Designing a minibinder against PhoU

An arginine projects from a helix of the target, the phosphate-specific transport system accessory protein PhoU from Nocardiaceae. Nearby lies a helical surface of valines, alanines and leucine, bordered by more charged residues. The binder, a 93-residue miniprotein, meets this site mainly with its third and fourth helices.

Target sequence: MRNAYTAQLGNLNADLCELAIGAEEAMRQASRALLDADLRAAEEVIARGEALAELGTRCEDEAVKVLALQAPVAADLRRVFSAVRISSDLARMVGLSVHIAEAARRRFPEPIVPTDLIEPFEEMARLCLEMCERIVAALQSSELEHVEDLDRMDDRVDELKSVVVDRVVAEDGPDVVNAVDVALLGRYFERYADQIVDVASRIVFFVSGRKN

Starting binder: MTEEEIRAAKDRIMRQILERLAEAERGDITPEEFKARLEEILGNSKNAAIVALPEEVLEAIARVKYLVHDGAPEDVIRAAMRRLREAIERARQ

Here is the predicted structure of the unmutated complex.
Amino acid sequence: MRNAYTAQLGNLNADLCELAIGAEEAMRQASRALLDADLRAAEEVIARGEALAELGTRCEDEAVKVLALQAPVAADLRRVFSAVRISSDLARMVGLSVHIAEAARRRFPEPIVPTDLIEPFEEMARLCLEMCERIVAALQSSELEHVEDLDRMDDRVDELKSVVVDRVVAEDGPDVVNAVDVALLGRYFERYADQIVDVASRIVFFVSGRKN
Amino acid sequence: MTEEEIRAAKDRIMRQILERLAEAERGDITPEEFKARLEEILGNSKNAAIVALPEEVLEAIARVKYLVHDGAPEDVIRAAMRRLREAIERARQ
Repeated sequence: MRNAYTAQLGNLNADLCELAIGAEEAMRQASRALLDADLRAAEEVIARGEALAELGTRCEDEAVKVLALQAPVAADLRRVFSAVRISSDLARMVGLSVHIAEAARRRFPEPIVPTDLIEPFEEMARLCLEMCERIVAALQSSELEHVEDLDRMDDRVDELKSVVVDRVVAEDGPDVVNAVDVALLGRYFERYADQIVDVASRIVFFVSGRKN
Repeated sequence: MTEEEIRAAKDRIMRQILERLAEAERGDITPEEFKARLEEILGNSKNAAIVALPEEVLEAIARVKYLVHDGAPEDVIRAAMRRLREAIERARQ
């Protein structure tokens, strides 16, 4: 058994966990920027976004090197293949958090979310953060119970996004300049939750060998 | 709005944006003037038509507005304007 190979697999998993924790924190700060008009939180997300994207690239590069040079088989192949896809999904999640933070900063000191839409956005943020905590726990432990119920939570985010759209198009909806920003914000949370479900399915695949 | 009215409004918005992009590309208007025209086009449109625009187009619109607002270098803004044109062209295929 090769110690260098085992160390590479362990390092890849540690880097994925670091990226996932970073993605969770970026969403937490982006949500604060959005909901609390917190300029410092927005600037922290934007500044960290480049470093997290670089970490994602490093994860992909390391996984490709293992695939190319070590010829992993069976469970190890599933793990390395999944790592490529998970790192890509996590990097997209970071990018969505940066977009949310940029939107909040652009309108600072004015809040971007209309008062009557604060509750839907608060709930979308809460759900996305809970979903993200679960994939972090699953990556750290390889215990699949952490990713149970994510489909239901994702469906709830989709429903809340529909509530946002209905409010935007209503006769007394927000000013048209804000309508673009609010519609995109709803979509960013929806896509964030979708990416978490994809990450969860990759975790199920590498732990159990079952495809979803 | 009816489905037909939304479809017509979306097409009108995208055509109007393309016309302003052509003016900016010729140098007839500055990027700041383009942003003002973009906001006029959206301000003359109903929210139902705006939210029905393809996501790619919405993101490109927001990106141009953001870069102009922050005073980004002109070449960066013009790159974003080219991406907006490309997004509209894809949406109309």

All structures and binding effects here are computed, and only experiments could confirm them. Each mutant carries one substitution in the binder and is compared with the parent sequence, meaning the best design so far.

1. Problem: What does alanine in place of Gly43, in the binder's second helix, do? Solution: Predicted binding is stronger, and Ala43 enters the parent sequence. Glycine only grazes the target's Val176, alanine has no steady contact, and the binder's Asn47 loses a hydrogen bond to the backbone of the target's Pro174. The contacts do not explain the gain, though alanine may stabilize the helix.

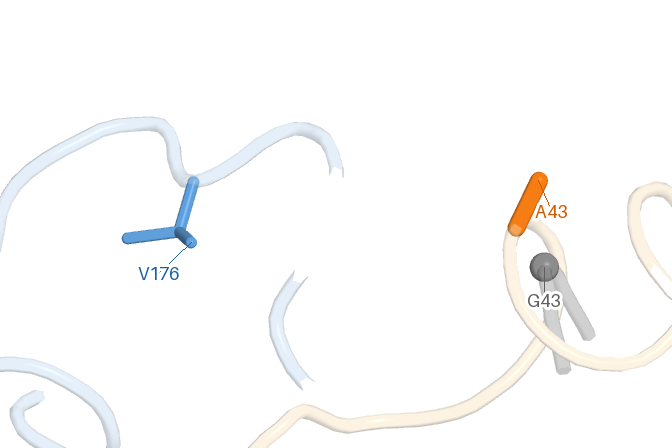
Alanine in place of Gly43 near Val176, with the old side chain gray, the new one orange and target residues blue. Throughout, dashed lines are the polar contacts of just the one model drawn; only those that persist from model to model count as bonds in the text.

2. Problem: How does glutamine fare in place of Tyr66, in the fourth helix? Solution: Predicted affinity rises, so Gln66 is kept. Both side chains lie against the target's Glu102 and Arg106, but tyrosine hydrogen-bonds to the target's Arg105 and glutamine to Arg106. The binder's Lys65 also gains a salt bridge with the target's Asp181, while approaching the like-charged Arg106. A slimmer polar side chain may fit this charged patch better.

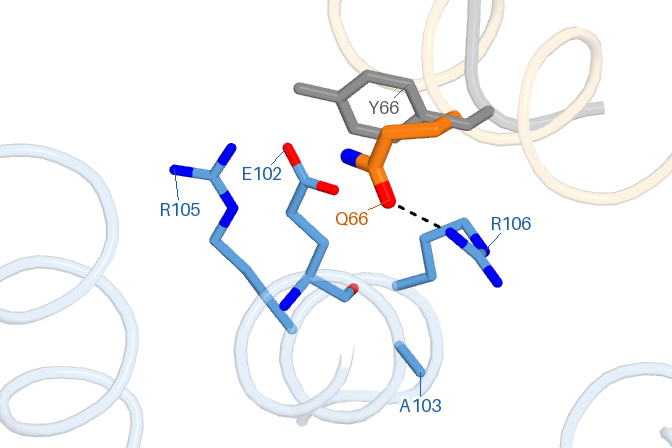
Glutamine in place of Tyr66, with the target's Glu102, Ala103, Arg105 and Arg106.

3. Problem: What follows from asparagine in place of Ala62, in the same helix? Solution: Predicted affinity falls, and alanine stays. Alanine lightly brushes the target's Arg106, Asp181 and Leu184. Asparagine hydrogen-bonds to Asp181 and presses against Leu184, while the binder's Ile61 leaves the target's Val180. The new bond may not repay the cost of burying a larger, polar group.

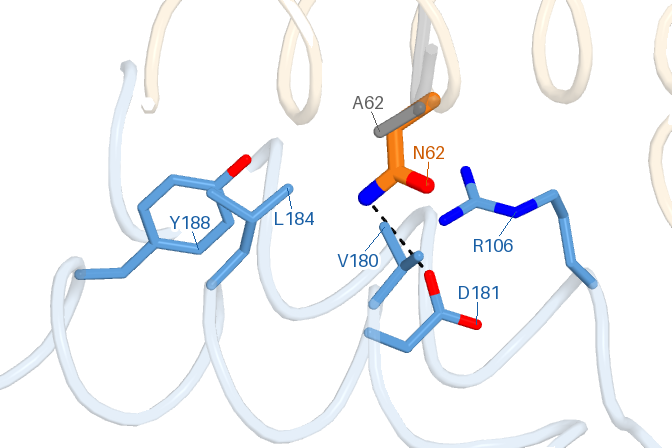
Asparagine in place of Ala62, with the target's Arg106, Val180, Asp181, Leu184 and Tyr188.

4. Problem: What is the effect of histidine in place of Lys65, also in the fourth helix? Solution: The substitution is predicted to weaken binding and is dropped. Histidine rests against the target's Arg106 and hydrogen-bonds to it, but lysine's salt bridge with the target's Asp181 is gone. That charge pair seems worth more than relief from the repulsion between lysine and Arg106.

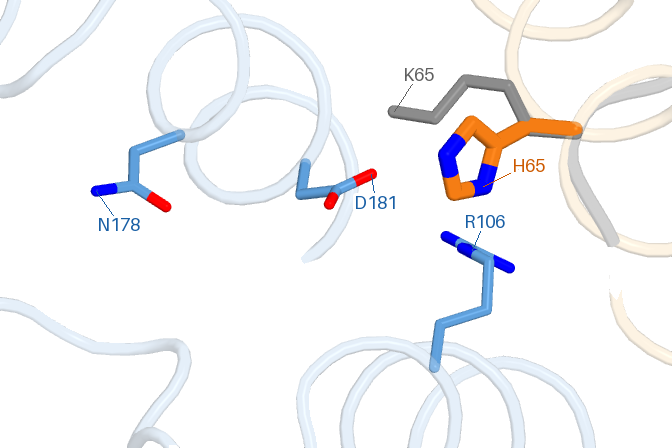
Histidine in place of Lys65, with the target's Arg106, Asn178 and Asp181.

5. Problem: What happens with leucine in place of Asn47, in the third helix? Solution: Predicted binding is much weaker, so asparagine remains. Both residues touch the target's Val168, but only asparagine can offer a side-chain hydrogen bond to its backbone. The binder's Val51 also shifts from the target's Val169 to Ala183. The lost bond probably helps hold this helix in position.

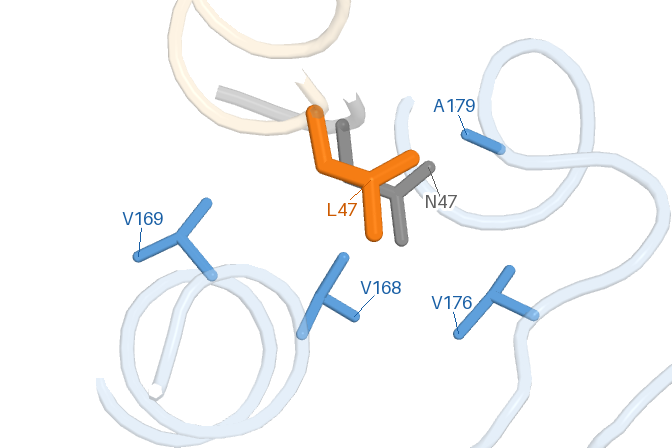
Leucine in place of Asn47, with the target's Val168, Val169, Val176 and Ala179.

6. Problem: How does the fourth helix respond to valine in place of Leu58? Solution: Predicted affinity decreases sharply, and the mutant is set aside. Leucine spans the target's Val180 and Leu184, whereas valine reaches only Leu184. The binder's Ile50 also moves from the target's Ala179 to Val176. Valine is probably too short to cover this hydrophobic surface, and its branching near the backbone suits helices less well.

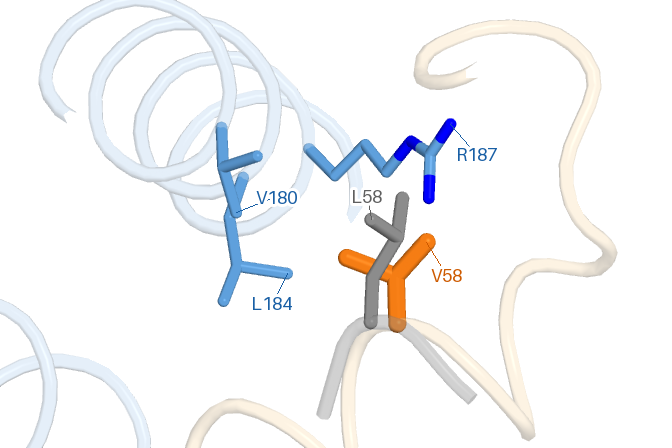
Valine in place of Leu58, with the target's Val180, Leu184 and Arg187.

7. Problem: What does glutamine in place of Glu55, early in the fourth helix, change? Solution: Predicted affinity is about the same, and the parent sequence stands. Glutamate lies along the target's Arg187 and forms a salt bridge with its Arg191. Glutamine gives up the bridge but stays against Arg187 and hydrogen-bonds to it, so one polar interaction may offset the other.

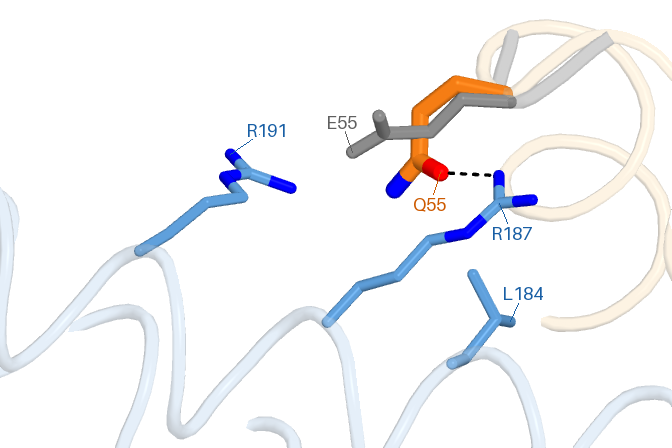
Glutamine in place of Glu55, with the target's Leu184, Arg187 and Arg191.

8. Problem: What comes of tyrosine in place of Leu58? Solution: Predicted binding is far weaker, and leucine is retained. Tyrosine keeps the target's Val180 and reaches Ala183, but loses Leu184. The binder's Ile50 also parts from the target's Ala179, and Gln66 no longer nestles against the target's Arg106. The bulky, rigid ring may disturb the fit along the interface.

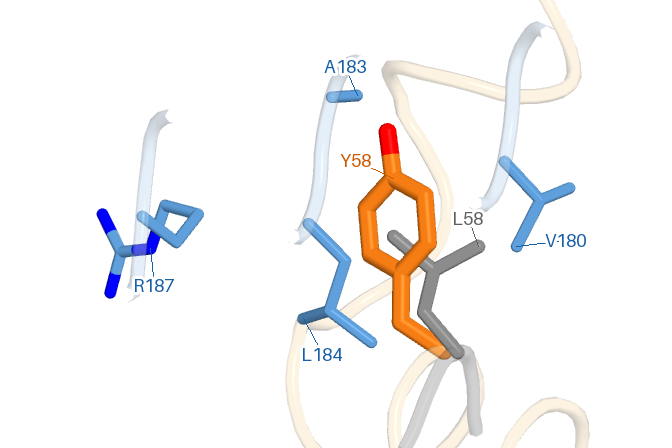
Tyrosine in place of Leu58, with the target's Val180, Ala183, Leu184 and Arg187.

9. Problem: What is the result of arginine in place of Glu59, in the fourth helix? Solution: Predicted binding hardly changes, and glutamate stays. A salt bridge with the target's Arg191 gives way to positive charges lying close together. The contacts alone would suggest a penalty, but exposure to water may soften both the attraction and the repulsion.

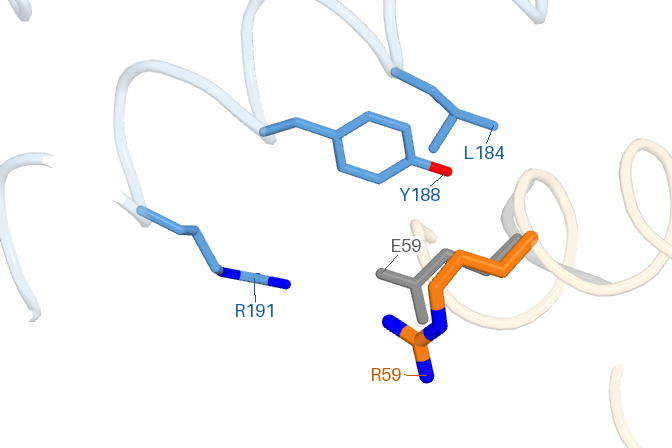
Arginine in place of Glu59, with the target's Leu184, Tyr188 and Arg191.

10. Problem: How does leucine behave in place of Lys65? Solution: Predicted affinity decreases, so lysine is kept. Leucine makes only glancing contact with the target's Arg106 and cannot form lysine's salt bridge with the target's Asp181. Histidine loses the same bridge, which supports the inference that a positive charge is useful here.

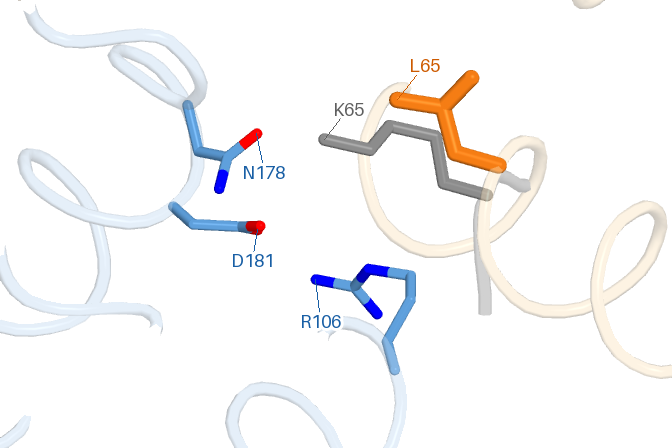
Leucine in place of Lys65, with the target's Arg106, Asn178 and Asp181.

11. Problem: What happens with glutamate in place of Ile50, in the third helix? Solution: Predicted affinity falls steeply, and the substitution is discarded. Isoleucine sits against the target's Ala179 and Val180. The mutant's placement is too uncertain for its contacts to be described, but burying a charge against these nonpolar residues would probably be costly.

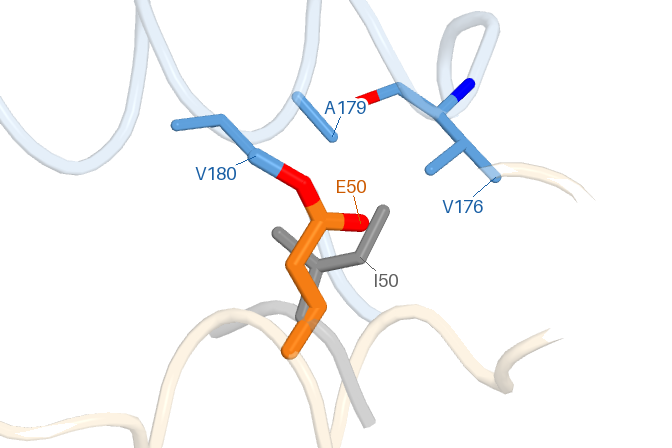
Glutamate in place of Ile50, with the target's Val176, Ala179 and Val180.

12. Problem: What does arginine in place of His69, late in the fourth helix, do? Solution: It is predicted to weaken binding and is not carried forward. Histidine leans on the target's Arg106, whereas arginine hydrogen-bonds to the backbone of Arg106 and Phe108. The binder's Glu59 and Lys65 lose their salt bridges with the target's Arg191 and Asp181, respectively. Hydrogen bonds gained here and elsewhere apparently do not make up for the altered fit.

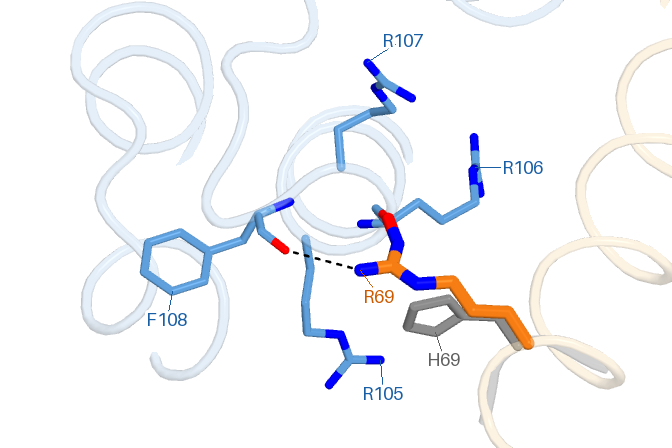
Arginine in place of His69, with the old binder laid onto the new pose and the target's Arg105, Arg106, Arg107 and Phe108 drawn.

13. Problem: What is the effect of lysine in place of Leu58? Solution: Predicted affinity increases, and Lys58 joins the parent sequence. Lysine keeps leucine's contacts with the target's Val180 and Leu184 and adds Ala183. Its long, flexible carbon chain can probably cover this surface while the charged tip stays in water, a fit that short valine and rigid tyrosine miss. The binder's Ile61 leaves Val180 here too, so that loss alone is unlikely to explain the earlier declines.

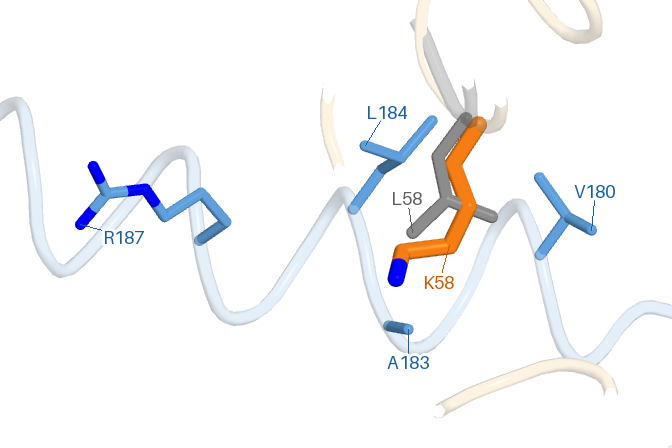
Lysine in place of Leu58, with the target's Val180, Ala183, Leu184 and Arg187.

14. Problem: What follows from leucine in place of Met1, at the binder's amino terminus? Solution: Predicted binding is essentially unchanged, and methionine remains. Either residue merely skims the target's Glu171, so this end of the chain probably contributes little.

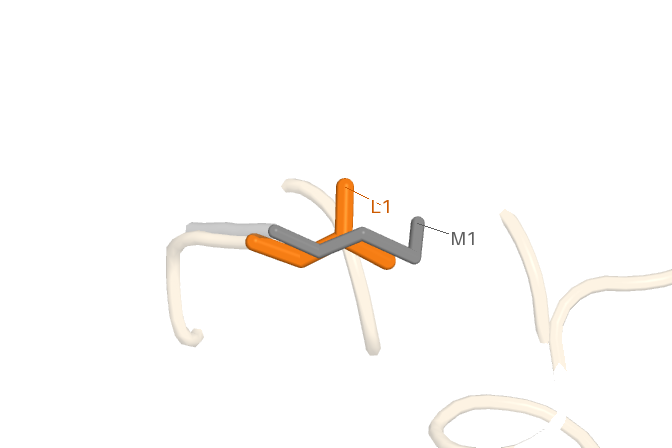
Leucine in place of Met1, with no target residue close enough to be drawn.

15. Problem: How does leucine fare in place of His69? Solution: Predicted binding is weaker, so histidine stays. Leucine still touches the target's Arg106, and the binder's Asp70 moves away from the like-charged Glu102 of the target. Neither observation explains the decline. Since arginine also lowers predicted affinity, histidine's flat, polar ring may be the better partner for Arg106.

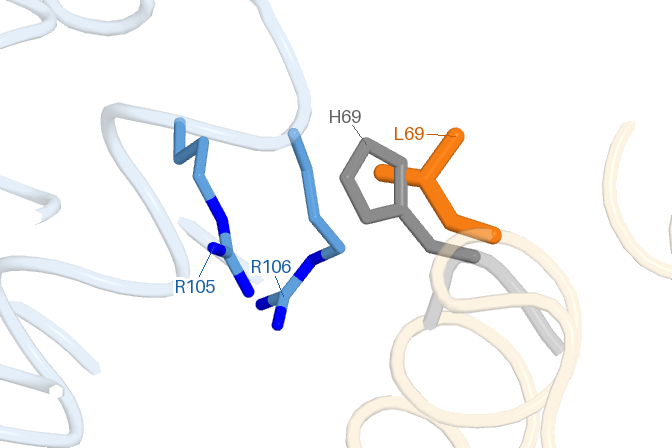
Leucine in place of His69, with the target's Arg105 and Arg106.

16. Problem: What comes of tyrosine in place of Leu42, in the second helix? Solution: Predicted affinity falls, and leucine is retained. Both residues meet the target's Val180. In the mutant, the binder's Asn47 reaches the target's Ala179 and Val51 reaches Ala183, while Lys58 loses its hold on Ala183. The larger ring may nudge its neighbors into a less favorable arrangement.

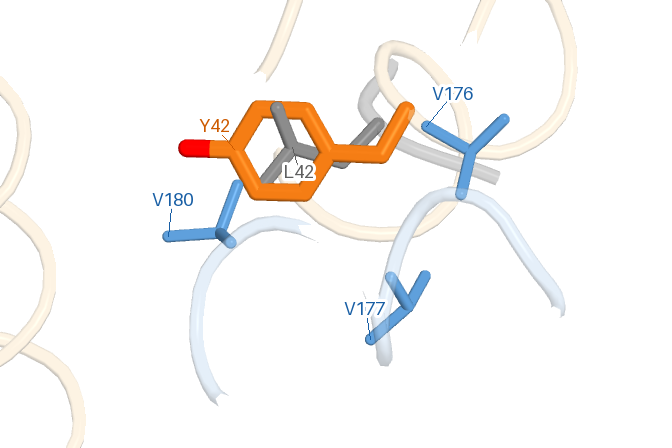
Tyrosine in place of Leu42, with the target's Val176, Val177 and Val180.

17. Problem: What does arginine in place of Ala48, in the third helix, change? Solution: Predicted affinity holds roughly level, and the parent sequence stands. Arginine touches the target's Val169 as alanine does, though the binder's Lys58 slips off the target's Ala183. There seems to be room for a long side chain here, but no benefit from it.

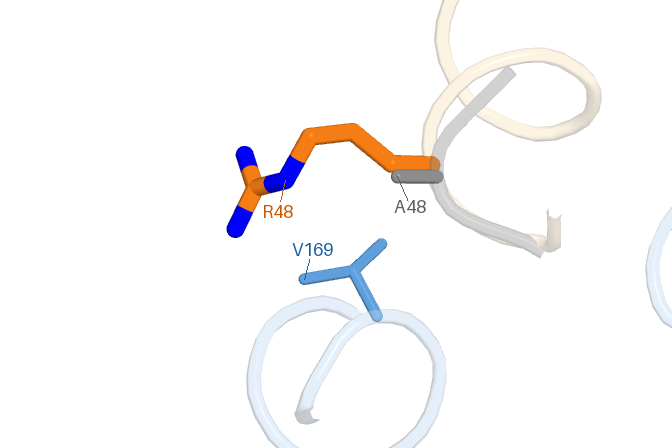
Arginine in place of Ala48, with the target's Val169.

The best design combines Ala43, Gln66 and Lys58. Its predicted binding is much stronger than that of the starting binder, and its interface is modelled with confidence.

Final binder: MTEEEIRAAKDRIMRQILERLAEAERGDITPEEFKARLEEILANSKNAAIVALPEEVKEAIARVKQLVHDGAPEDVIRAAMRRLREAIERARQ

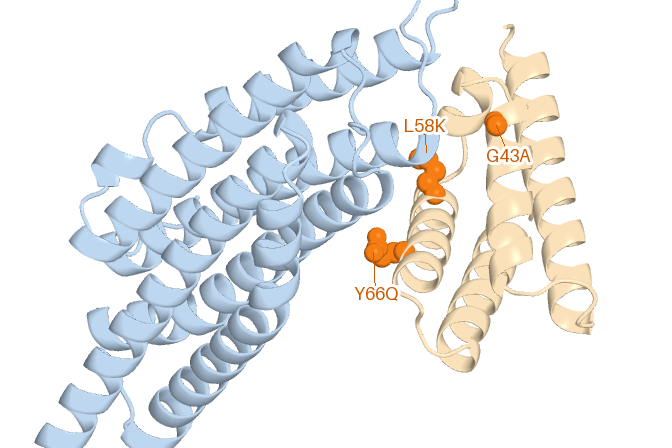
The final complex, with the target pale blue, the binder pale orange and the side chains that differ from the start as orange spheres.

The predictions favor a binder that covers the target's Ala179, Val180, Ala183 and Leu184 with well-fitted carbon chains: leucine at binder position 42, isoleucine at 50 and long, flexible lysine at 58. They disfavor tyrosine at 42 or 58, short valine at 58 and a negative charge at 50. Beside this patch, they favor Asn47 for its hydrogen bond to the backbone of the target's Val168, along with small alanine at binder positions 43 and 62.

Around the target's Arg106, the predictions favor polar partners: Gln66 hydrogen-bonding to it, His69 lying against it and Lys65 pairing with the target's Asp181. Leucine at 65 or 69 is best avoided, as are histidine at 65 and arginine at 69, despite their new hydrogen bonds. Binder positions 1, 48, 55 and 59 tolerate the substitutions tried, so the individual salt bridges to the target's Arg191 appear to matter less than the hydrophobic fit.